# Tuning a nanobody against a tail assembly chaperone

The target is a tail assembly chaperone protein, or possibly one domain of it: MDKKLLDALAAKAEQRKADKAKAKQFEVGGQMLDFVKIGHTAQLDAYEAFIEASGNVSTSLSIAAQVIYDCCPALQEPALHAALGITDPYDTVWALMSVREVNVLGQQIFAWLELLPEDENAKAEQDPAKN

The starting nanobody, numbered sequentially along the chain: QVQLQESGGGLVQAGGSLRLSCAASGSSLRISRLTWYRQAPGKQREWVATMTRYGKKNYASSVEGRFTLSRDNAKNTVYLQMNSLKPEDTAVYYCNLYRDLQKYWGQGTQVTVSS

Folding the sequences together gives this model.
């Protein structure tokens, strides 16, 4: 492998690592909170679990709530759990969010994690005559 | 019906190690969230560690770095490896399984850490 090519690929890998560390804000309980990616393997496993649960609403929402919690450091604060009287940390999401909000945010997070196709992909259909 | 059985508790000196097991029947641990709690006499139940349905592991700050979760899907068992044990880790340890919006509890296993 040419050294220039090796260096270019290594630099690209470092840039992607830095980009994946960036936080993004989403609304939870009326507040804009920081969300942080949870690691590539955990993200893939969560998405596969979410897809496997297709057609089972309670299971799908449970997975979405777990991902929302795991990606949001503010929800993981022990002071918040104490203030809410929560023993199971994963109940924090349900104390602050409705079923609709969990469903919407869960899908937004999977899109942000680059696992769920974006709505614009549906508009990029293959057959112009179909349009 | 879901049943959980904890094992592996006992008496150990401070600085020692124990491995707790939670064996499940009637439900696969692969598709469930499993949580360890502990309760010392006269205290409220305290969250210790969770393995999510997708395998992400989270720990209470009091045990992080000392306790490690693992899972053996073939035996349908989750383990809690507890290292560098302290007297304040003394409690009854319970495993809890969350599936289909229901929580199931084991009977608990006693861990006693002497100074």
């Amino acid at each position: 492998m040419d050294k220039k090519l090796l260096d270019a690929l290594a630099a690209k890998a470092e840039q992607r690592k830095a980009d994946k560390a960036k936080a993004k804000q989403f609304e939870v309980g009326g507040q804009m909170l920081d969300f942080v990616k949870i690691g590539h393997t955990a993200q893939l496993d969560a998405y596969e679990a979410f897809i496997e649960a297709s057609g089972n609403v309670s299971t799908s929402l449970s997975i979405a709530a777990q991902v929302i919690y795991d990606c949001c450091p503010a929800l993981q604060e022990p002071a918040l759990h104490a203030a809410l009287g929560i023993t199971d940390p994963y109940d924090t999401v349900w104390a602050l969010m409705s079923v609709r909000e969990v469903n919407v945010l869960g899908q937004q997070i999977f899109a942000w994690l680059e696992l769920l196709p974006e709505d614009e992909n549906a508009k990029a259909e293959q057959d112009p005559a179909k349009n | 019906q879901v049943q959980l059985q904890e094992s592996g508790g006992g008496l150990v000196q401070a600085g020692g190690s124990l491995r707790l097991s939670c064996a499940a029947s009637g439900s696969s641990l692969r598709i469930s969230r499993l949580t360890w709690y502990r309760q010392a006499p006269g205290k409220q139940r305290e969250w210790v560690a969770t393995m999510t349905r997708y395998g992400k592991k989270n720990y209470a700050s009091s045990v992080e770095g000392r306790f490690t979760l693992s899972r053996d899907n073939a035996k349908n068992t989750v383990y809690l490896q507890m290292n560098s044990l302290k007297p304040e880790d003394t409690a009854v340890y319970y495993c809890n399984l969350y599936r289909d919006l229901q929580k199931y509890w084991g009977q608990g296993t006693q861990v006693t850490v002497s100074s």

None of these binders has been made or tested; all structures and binding effects are computed predictions.

## 1. R30L/T50P/K56R

What does R30L/T50P/K56R do to the binder's predicted affinity?

Prediction: It lowers it sharply.

In the starting design, our first baseline, R30 in CDR1 forms a salt bridge with target E52. In CDR2, T50 rests against target Y90 and K56 against target D70. The mutant has no reliable pose, so its contacts are unknown. Leucine gives up a charge pair and proline may distort the backbone, but neither can be singled out.

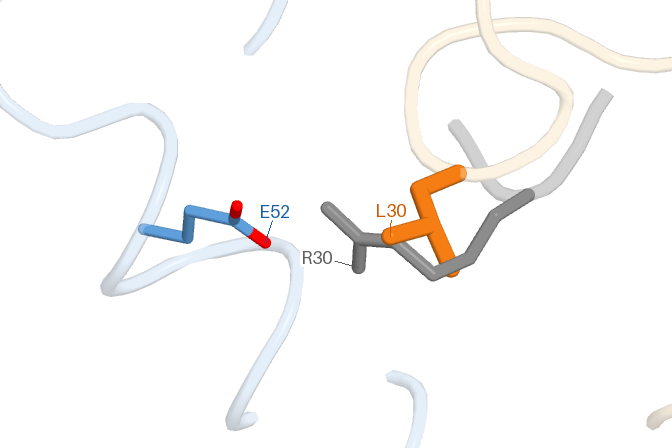
R30L near target E52, overlaid on the earlier pose, with the old side chain gray, the new one orange and target residues blue. Throughout, dashed lines are the polar contacts of just the one model drawn; the text goes by what most predictions agree on, which may be fewer bonds.

## 2. T52G/K56T

How should we rate the effect of T52G/K56T on computed affinity?

Prediction: Affinity decreases steeply.

These CDR2 residues lie against target Y90 and D70, respectively. Glycine removes one side chain entirely, while threonine shortens and neutralizes the other. Both contacts probably suffer, though the mutant cannot be placed with any certainty.

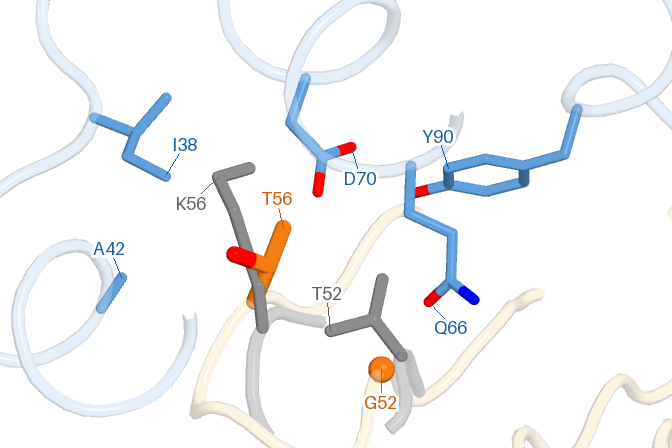
T52G/K56T overlaid on the earlier pose, near target Q66, D70 and Y90.

## 3. R30Y/Y54N

Where does R30Y/Y54N fall: stronger predicted binder, weaker, or no change?

Prediction: A much weaker binder.

Y54 in CDR2 nestles among the target's helical residues D45, A46, Q66 and V67. It also hydrogen-bonds to target D70 and the backbone of Q66 and V67. Asparagine is probably too short to do all this, and R30Y forfeits the salt bridge to target E52. No dependable pose emerges.

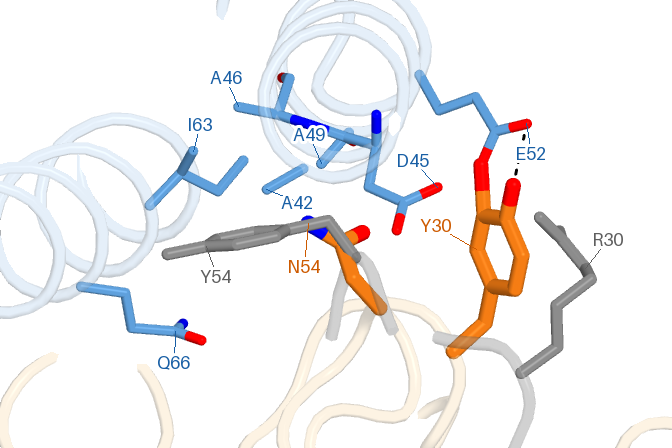
R30Y/Y54N with target D45, A46, E52 and Q66.

## 4. N58M/Y98H/K103H

Is N58M/Y98H/K103H predicted to be the better binder here?

Prediction: No, it is far worse.

N58 in CDR2 hydrogen-bonds to target D70 and Y90, a role that suits methionine poorly. In CDR3, Y98 leans on target S62, and K103 forms salt bridges with target D88 and D91. With no settled pose for the mutant, any of the three substitutions could be responsible.

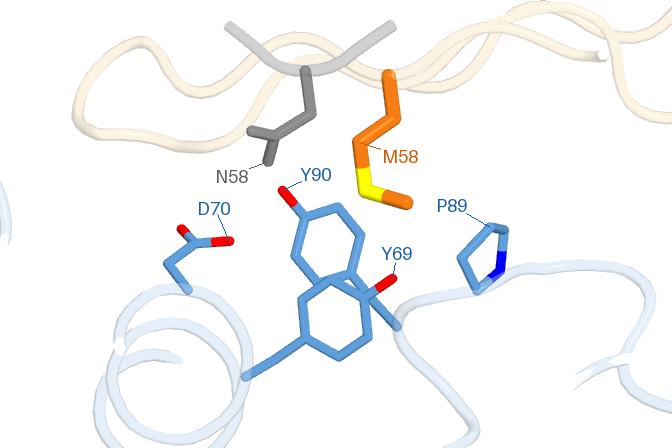
N58M with target Y69, D70, P89 and Y90.

## 5. R33S/R53K

Is the target expected to be bound less tightly after R33S/R53K?

Prediction: Yes, much less tightly.

R33 in CDR1 lies along target Q66 and Y90 and pairs with target D88. R53 in CDR2 touches target I63 and makes a backbone hydrogen bond to Q66. Serine loses both reach and charge, whereas lysine is a milder swap, but the mutant's pose is too uncertain to apportion blame.

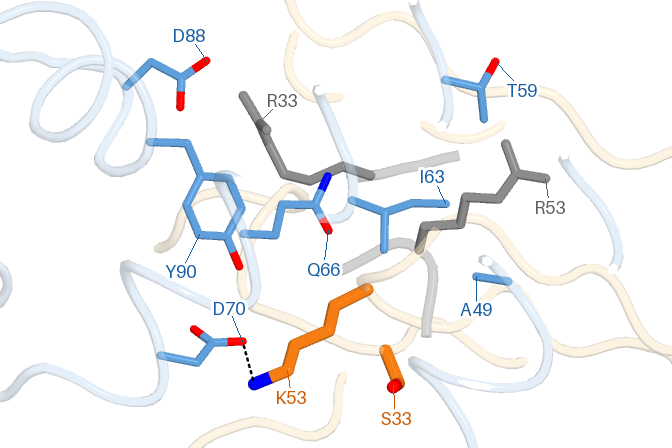
R33S/R53K with target I63, Q66, D88 and Y90.

## 6. T52R

Does T52R show enhanced predicted affinity over the baseline?

Prediction: No, it is greatly diminished.

This substitution alone leaves the binder without a convincing pose. Threonine sits against target Y90, where arginine may simply be too large. Together with the glycine in mutant 2, this suggests a need for a compact side chain that still makes contact.

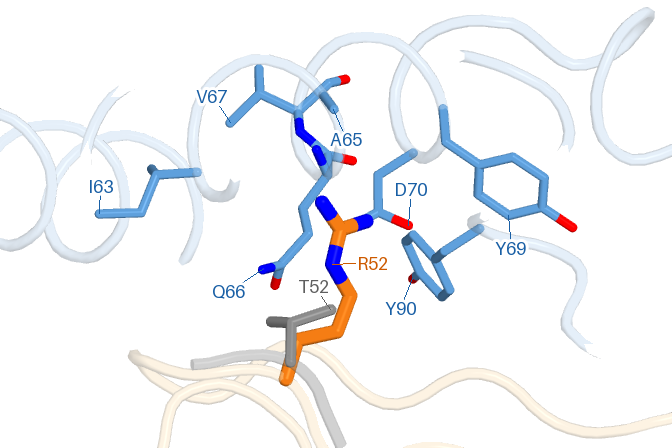
T52R overlaid on the earlier pose, near target Q66, D70 and Y90.

## 7. R53K/Y54L/K103E

What does R53K/Y54L/K103E do to modelled affinity?

Prediction: It lowers it drastically.

Beside the conservative swap at binder position 53, leucine removes the aromatic ring and hydroxyl of Y54. Glutamate puts a negative charge where K103 paired with target D88 and D91, inviting repulsion. Either could explain why no clear binding mode appears.

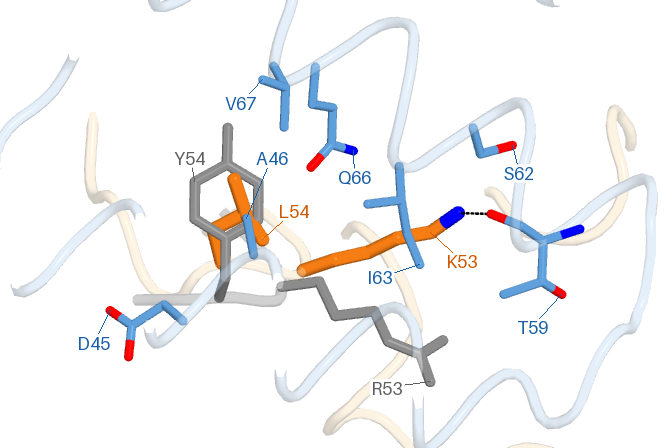
R53K/Y54L with target D45, A46, I63, Q66 and V67.

## 8. Y54R/L101D

How does Y54R/L101D affect expected affinity?

Prediction: Affinity decreases sharply.

Arginine might seem suited to target D45 and D70, but it is a poor copy of tyrosine's ring against target A46 and V67. In CDR3, L101D replaces a hydrophobic side chain touching target S58 with an acid, on an already acidic target. The resulting pose is unreliable, and the two effects cannot be separated.

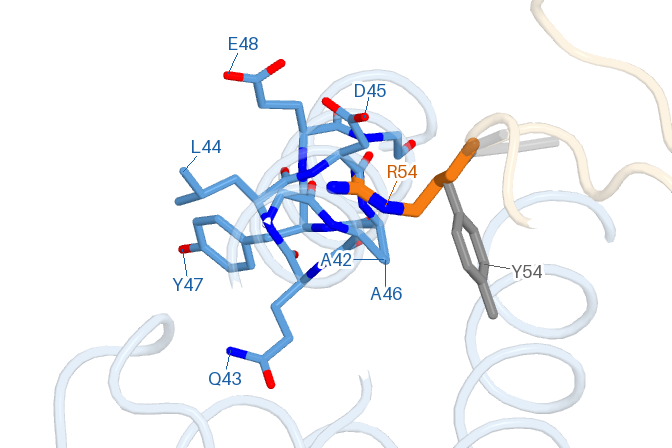
Y54R overlaid on the earlier pose, near target A42, D45, A46 and A49.

## 9. K103H

Which predicted bin fits K103H: stronger binder, weaker binder, or no change?

Prediction: A far weaker binder.

Histidine is shorter than lysine and mostly uncharged at neutral pH, so it probably cannot sustain the salt bridges to target D88 and D91. The binder no longer docks convincingly. This substitution could by itself account for mutant 4.

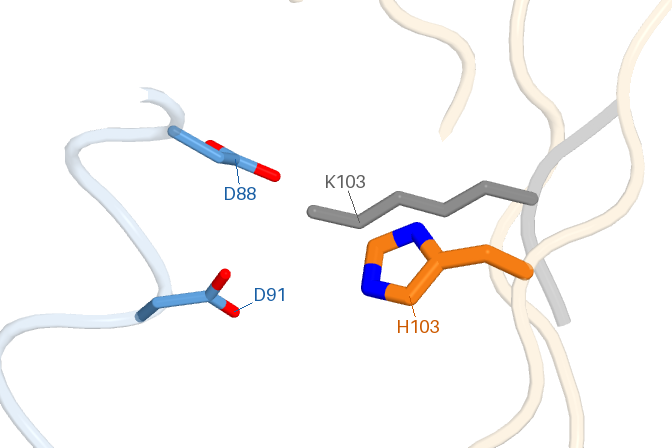
K103H with target D88 and D91.

## 10. R33Y/R53L

Is R33Y/R53L predicted to be a better binder than the baseline?

Prediction: Yes, it is better.

Y33 keeps the contact with target Q66 but loses target Y90 and the D88 salt bridge. L53 retains target I63 and the backbone hydrogen bond to Q66, and adds S62. Nearby, binder I31, T52 and Y54 gain contacts with target T59, Q66 and I63, respectively, while binder D100 and L101 lose their hold on target T59 and S58.

Closer packing along this target helix may outweigh the losses. Both substitutions enter the new baseline.

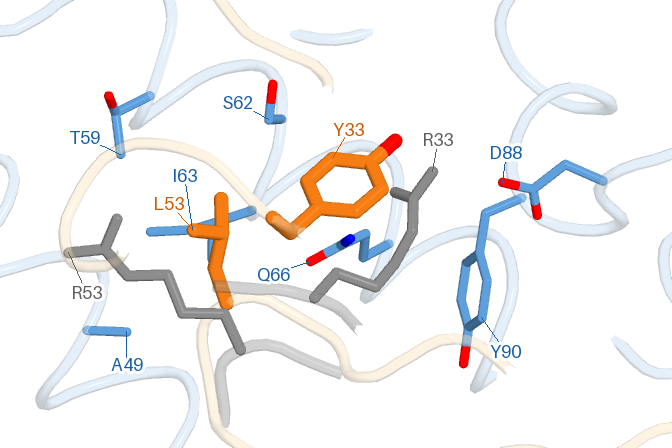
R33Y/R53L with target S62, I63, Q66, D88 and Y90.

## 11. I31V/N58R/L101Y

Will the target be bound less tightly in the model after I31V/N58R/L101Y?

Prediction: No, about equally tightly.

V31 in CDR1 keeps a backbone hydrogen bond to target T59 but loses isoleucine's packing there. R58 adds a contact with target Y69, a hydrogen bond to Y90 and a salt bridge to D70, while binder K56 loses its own bridge to D70. Residue 101 only grazes the target either way. The gains and losses seem to cancel, and the baseline stays.

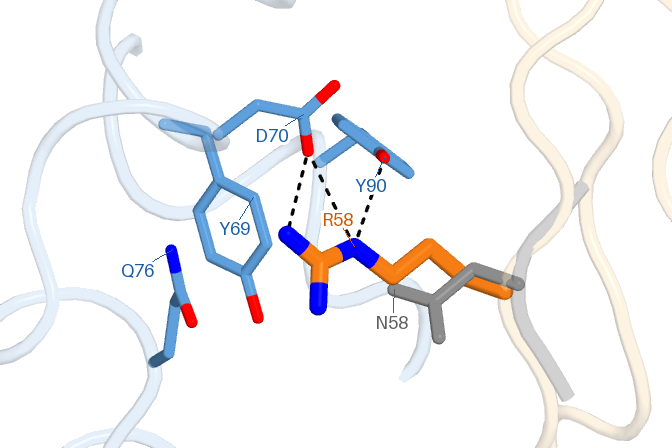
N58R with target Y69, D70, Q76 and Y90.

## 12. Y54H

Does Y54H enhance computed affinity over the baseline?

Prediction: No, it is severely diminished.

Here Y54 is tested alone, and no trustworthy pose survives. Histidine is aromatic and can hydrogen-bond, but it is smaller. It probably cannot fill the space among target D45, A46, I63, Q66 and V67 while also reaching D70.

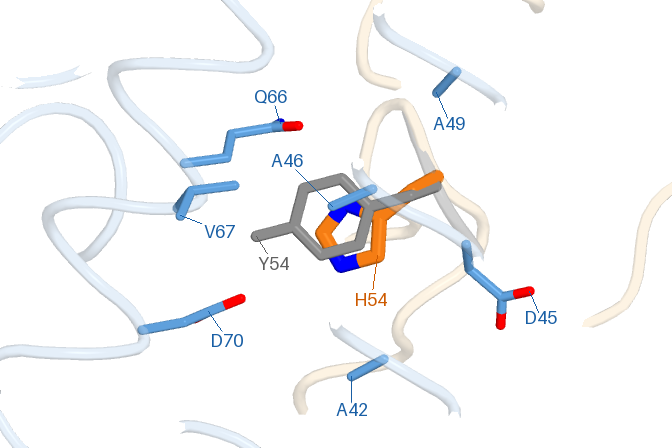
Y54H overlaid on the earlier pose, near target D45, A46, Q66, V67 and D70.

## 13. S32L/Y54R

What does S32L/Y54R do to predicted affinity?

Prediction: It lowers it substantially.

S32 in CDR1 has no consistent contact with the target, whereas Y54 has many. As in mutant 8, a design carrying Y54R finds no firm pose. Losing the tyrosine is the likelier cause, although leucine could also disturb CDR1.

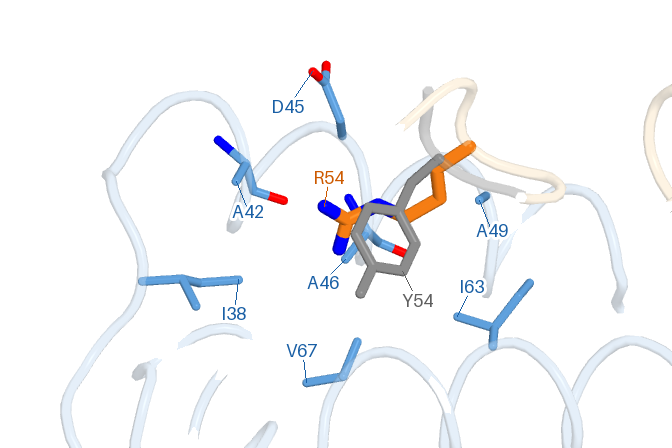
Y54R overlaid on the earlier pose, near target D45, A46, I63 and V67.

## 14. R99S/K103N

What is the effect of R99S/K103N on modelled affinity?

Prediction: Affinity decreases steeply.

Two positive charges leave CDR3, and the pose becomes uncertain. R99 only brushes target S58, but K103 forms a salt bridge with target D91 that asparagine cannot make. That fits the K103H result, without clearing R99S.

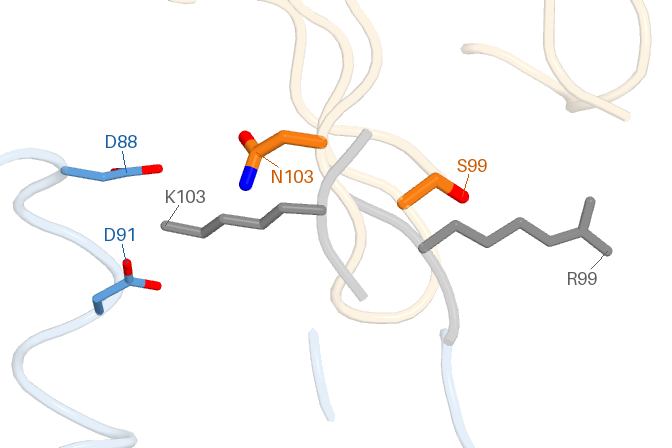
R99S/K103N with target D88 and D91.

## 15. T35K

Does T35K sort as a stronger predicted binder, a weaker one, or no change?

Prediction: A much weaker binder.

T35 in CDR1 hardly reaches target D88. Lysine presses against it and forms salt bridges with both D88 and D91. Binder T50 also gains a hydrogen bond to target D88, and L101 a backbone hydrogen bond to target S58. These contacts do not explain the drop; crowding or the cost of burying a charge is only a guess.

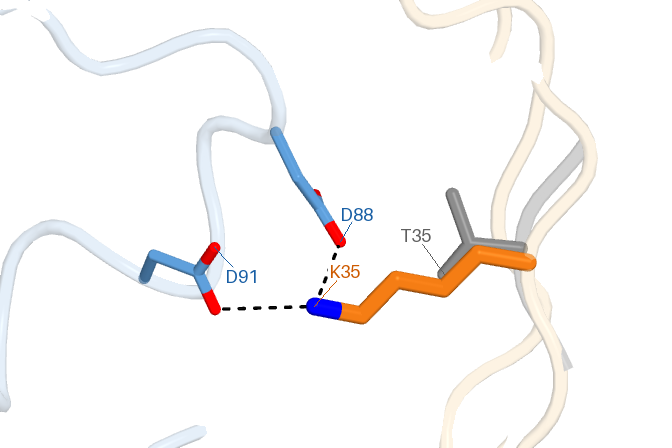
T35K with target D88 and D91.

## 16. Y33R

Is the Y33R mutant predicted to be the better binder here?

Prediction: Yes, it is better.

Restoring arginine keeps target Q66 and recovers both Y90 and the D88 salt bridge. Binder K103 also settles against target D88, although the extra packing that I31, T52 and Y54 gained in mutant 10 disappears. A long, positive side chain seems to suit this spot, lying along Y90 while reaching the acid.

This becomes the baseline. It differs from the start only by R53L, which suggests that leucine drove the gain in mutant 10.

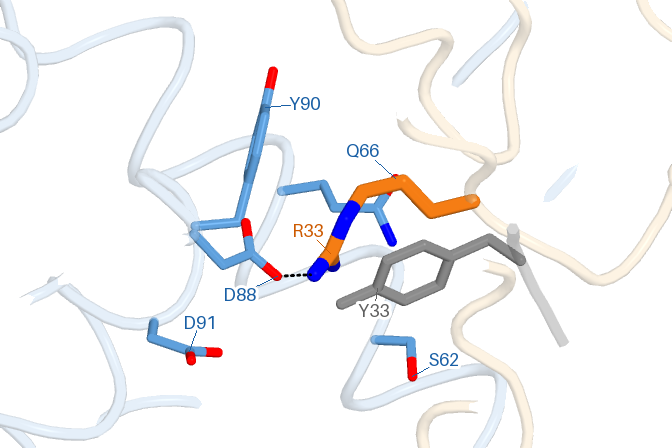
Y33R with target S62, Q66, D88, Y90 and D91.

## 17. Y98F

Is the target expected to be held less tightly after Y98F?

Prediction: No, about equally tightly.

Y98 now only skims target S62 and W94, while phenylalanine packs against W94. Binder I31 regains target T59, and R33 adds bonds to target D91 and the Y90 backbone. In exchange, framework Y37 loses target T87 and D88, and K103 loses its packing on D88. The hydroxyl appears dispensable, but the baseline is unchanged.

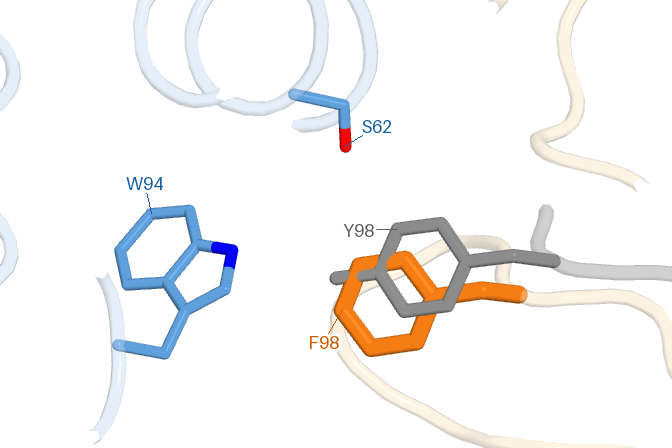
Y98F with target S62 and W94.

## 18. L53S/Y98F/R99Q

Does L53S/Y98F/R99Q show enhanced predicted affinity over the baseline?

Prediction: Yes, it is enhanced.

S53 trades leucine's packing on target Q66 for an additional hydrogen bond to it, keeping the backbone bond and the I63 contact. F98 rests on target S62 and W94, and residue 99 makes no lasting contact before or after. Binder R30 gains packing on target E52, and I31 on A49 and A53, while Y37 and K103 lose the same contacts as in mutant 17.

A small polar residue at 53 may let CDR1 settle closer. Y98F was neutral alone, but no substitution can be credited separately. All three are kept.

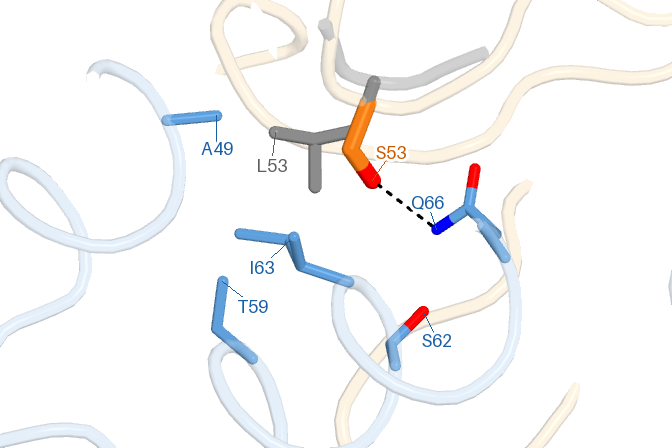
L53S with target S62, I63 and Q66.

## What this target wants

The best design is mutant 18, which carries R53S/Y98F/R99Q relative to the start. It has a confidently modelled interface and is predicted to bind far better: QVQLQESGGGLVQAGGSLRLSCAASGSSLRISRLTWYRQAPGKQREWVATMTSYGKKNYASSVEGRFTLSRDNAKNTVYLQMNSLKPEDTAVYYCNLFQDLQKYWGQGTQVTVSS

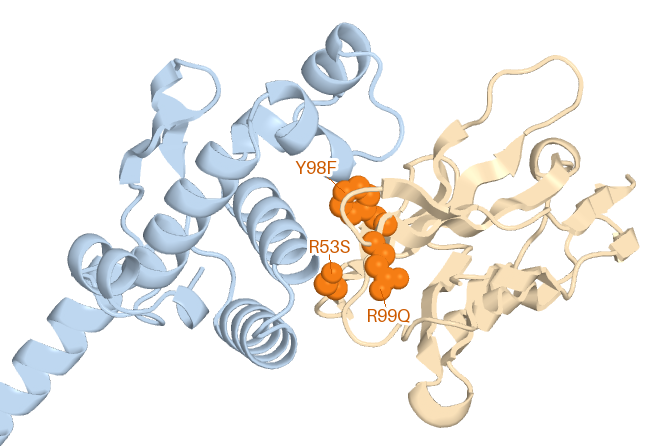
The final complex, with the target pale blue, the binder pale orange and side chains that differ from the start as orange spheres.

The predictions favor tyrosine at binder position 54, packing between target helices and hydrogen-bonding to target Q66, V67 and D70. Every mutant replacing it fares far worse. They also favor long, positive side chains facing the target's D88/D91 patch: lysine at 103 and arginine at 33.

Next to Y54, threonine suits position 52 against target Y90, and leucine or serine appears preferable to arginine at 53. Supporting contacts, never tested alone, include R30 with target E52, I31 with target A49 and A53, and K56 and N58 with target D70 and Y90. Either tyrosine or phenylalanine serves at 98, near target W94.

The predictions argue against replacing Y54, removing the charge at 103, or putting arginine at 52 or lysine at 35. Even on this acidic surface, extra salt bridges do not guarantee better predicted binding.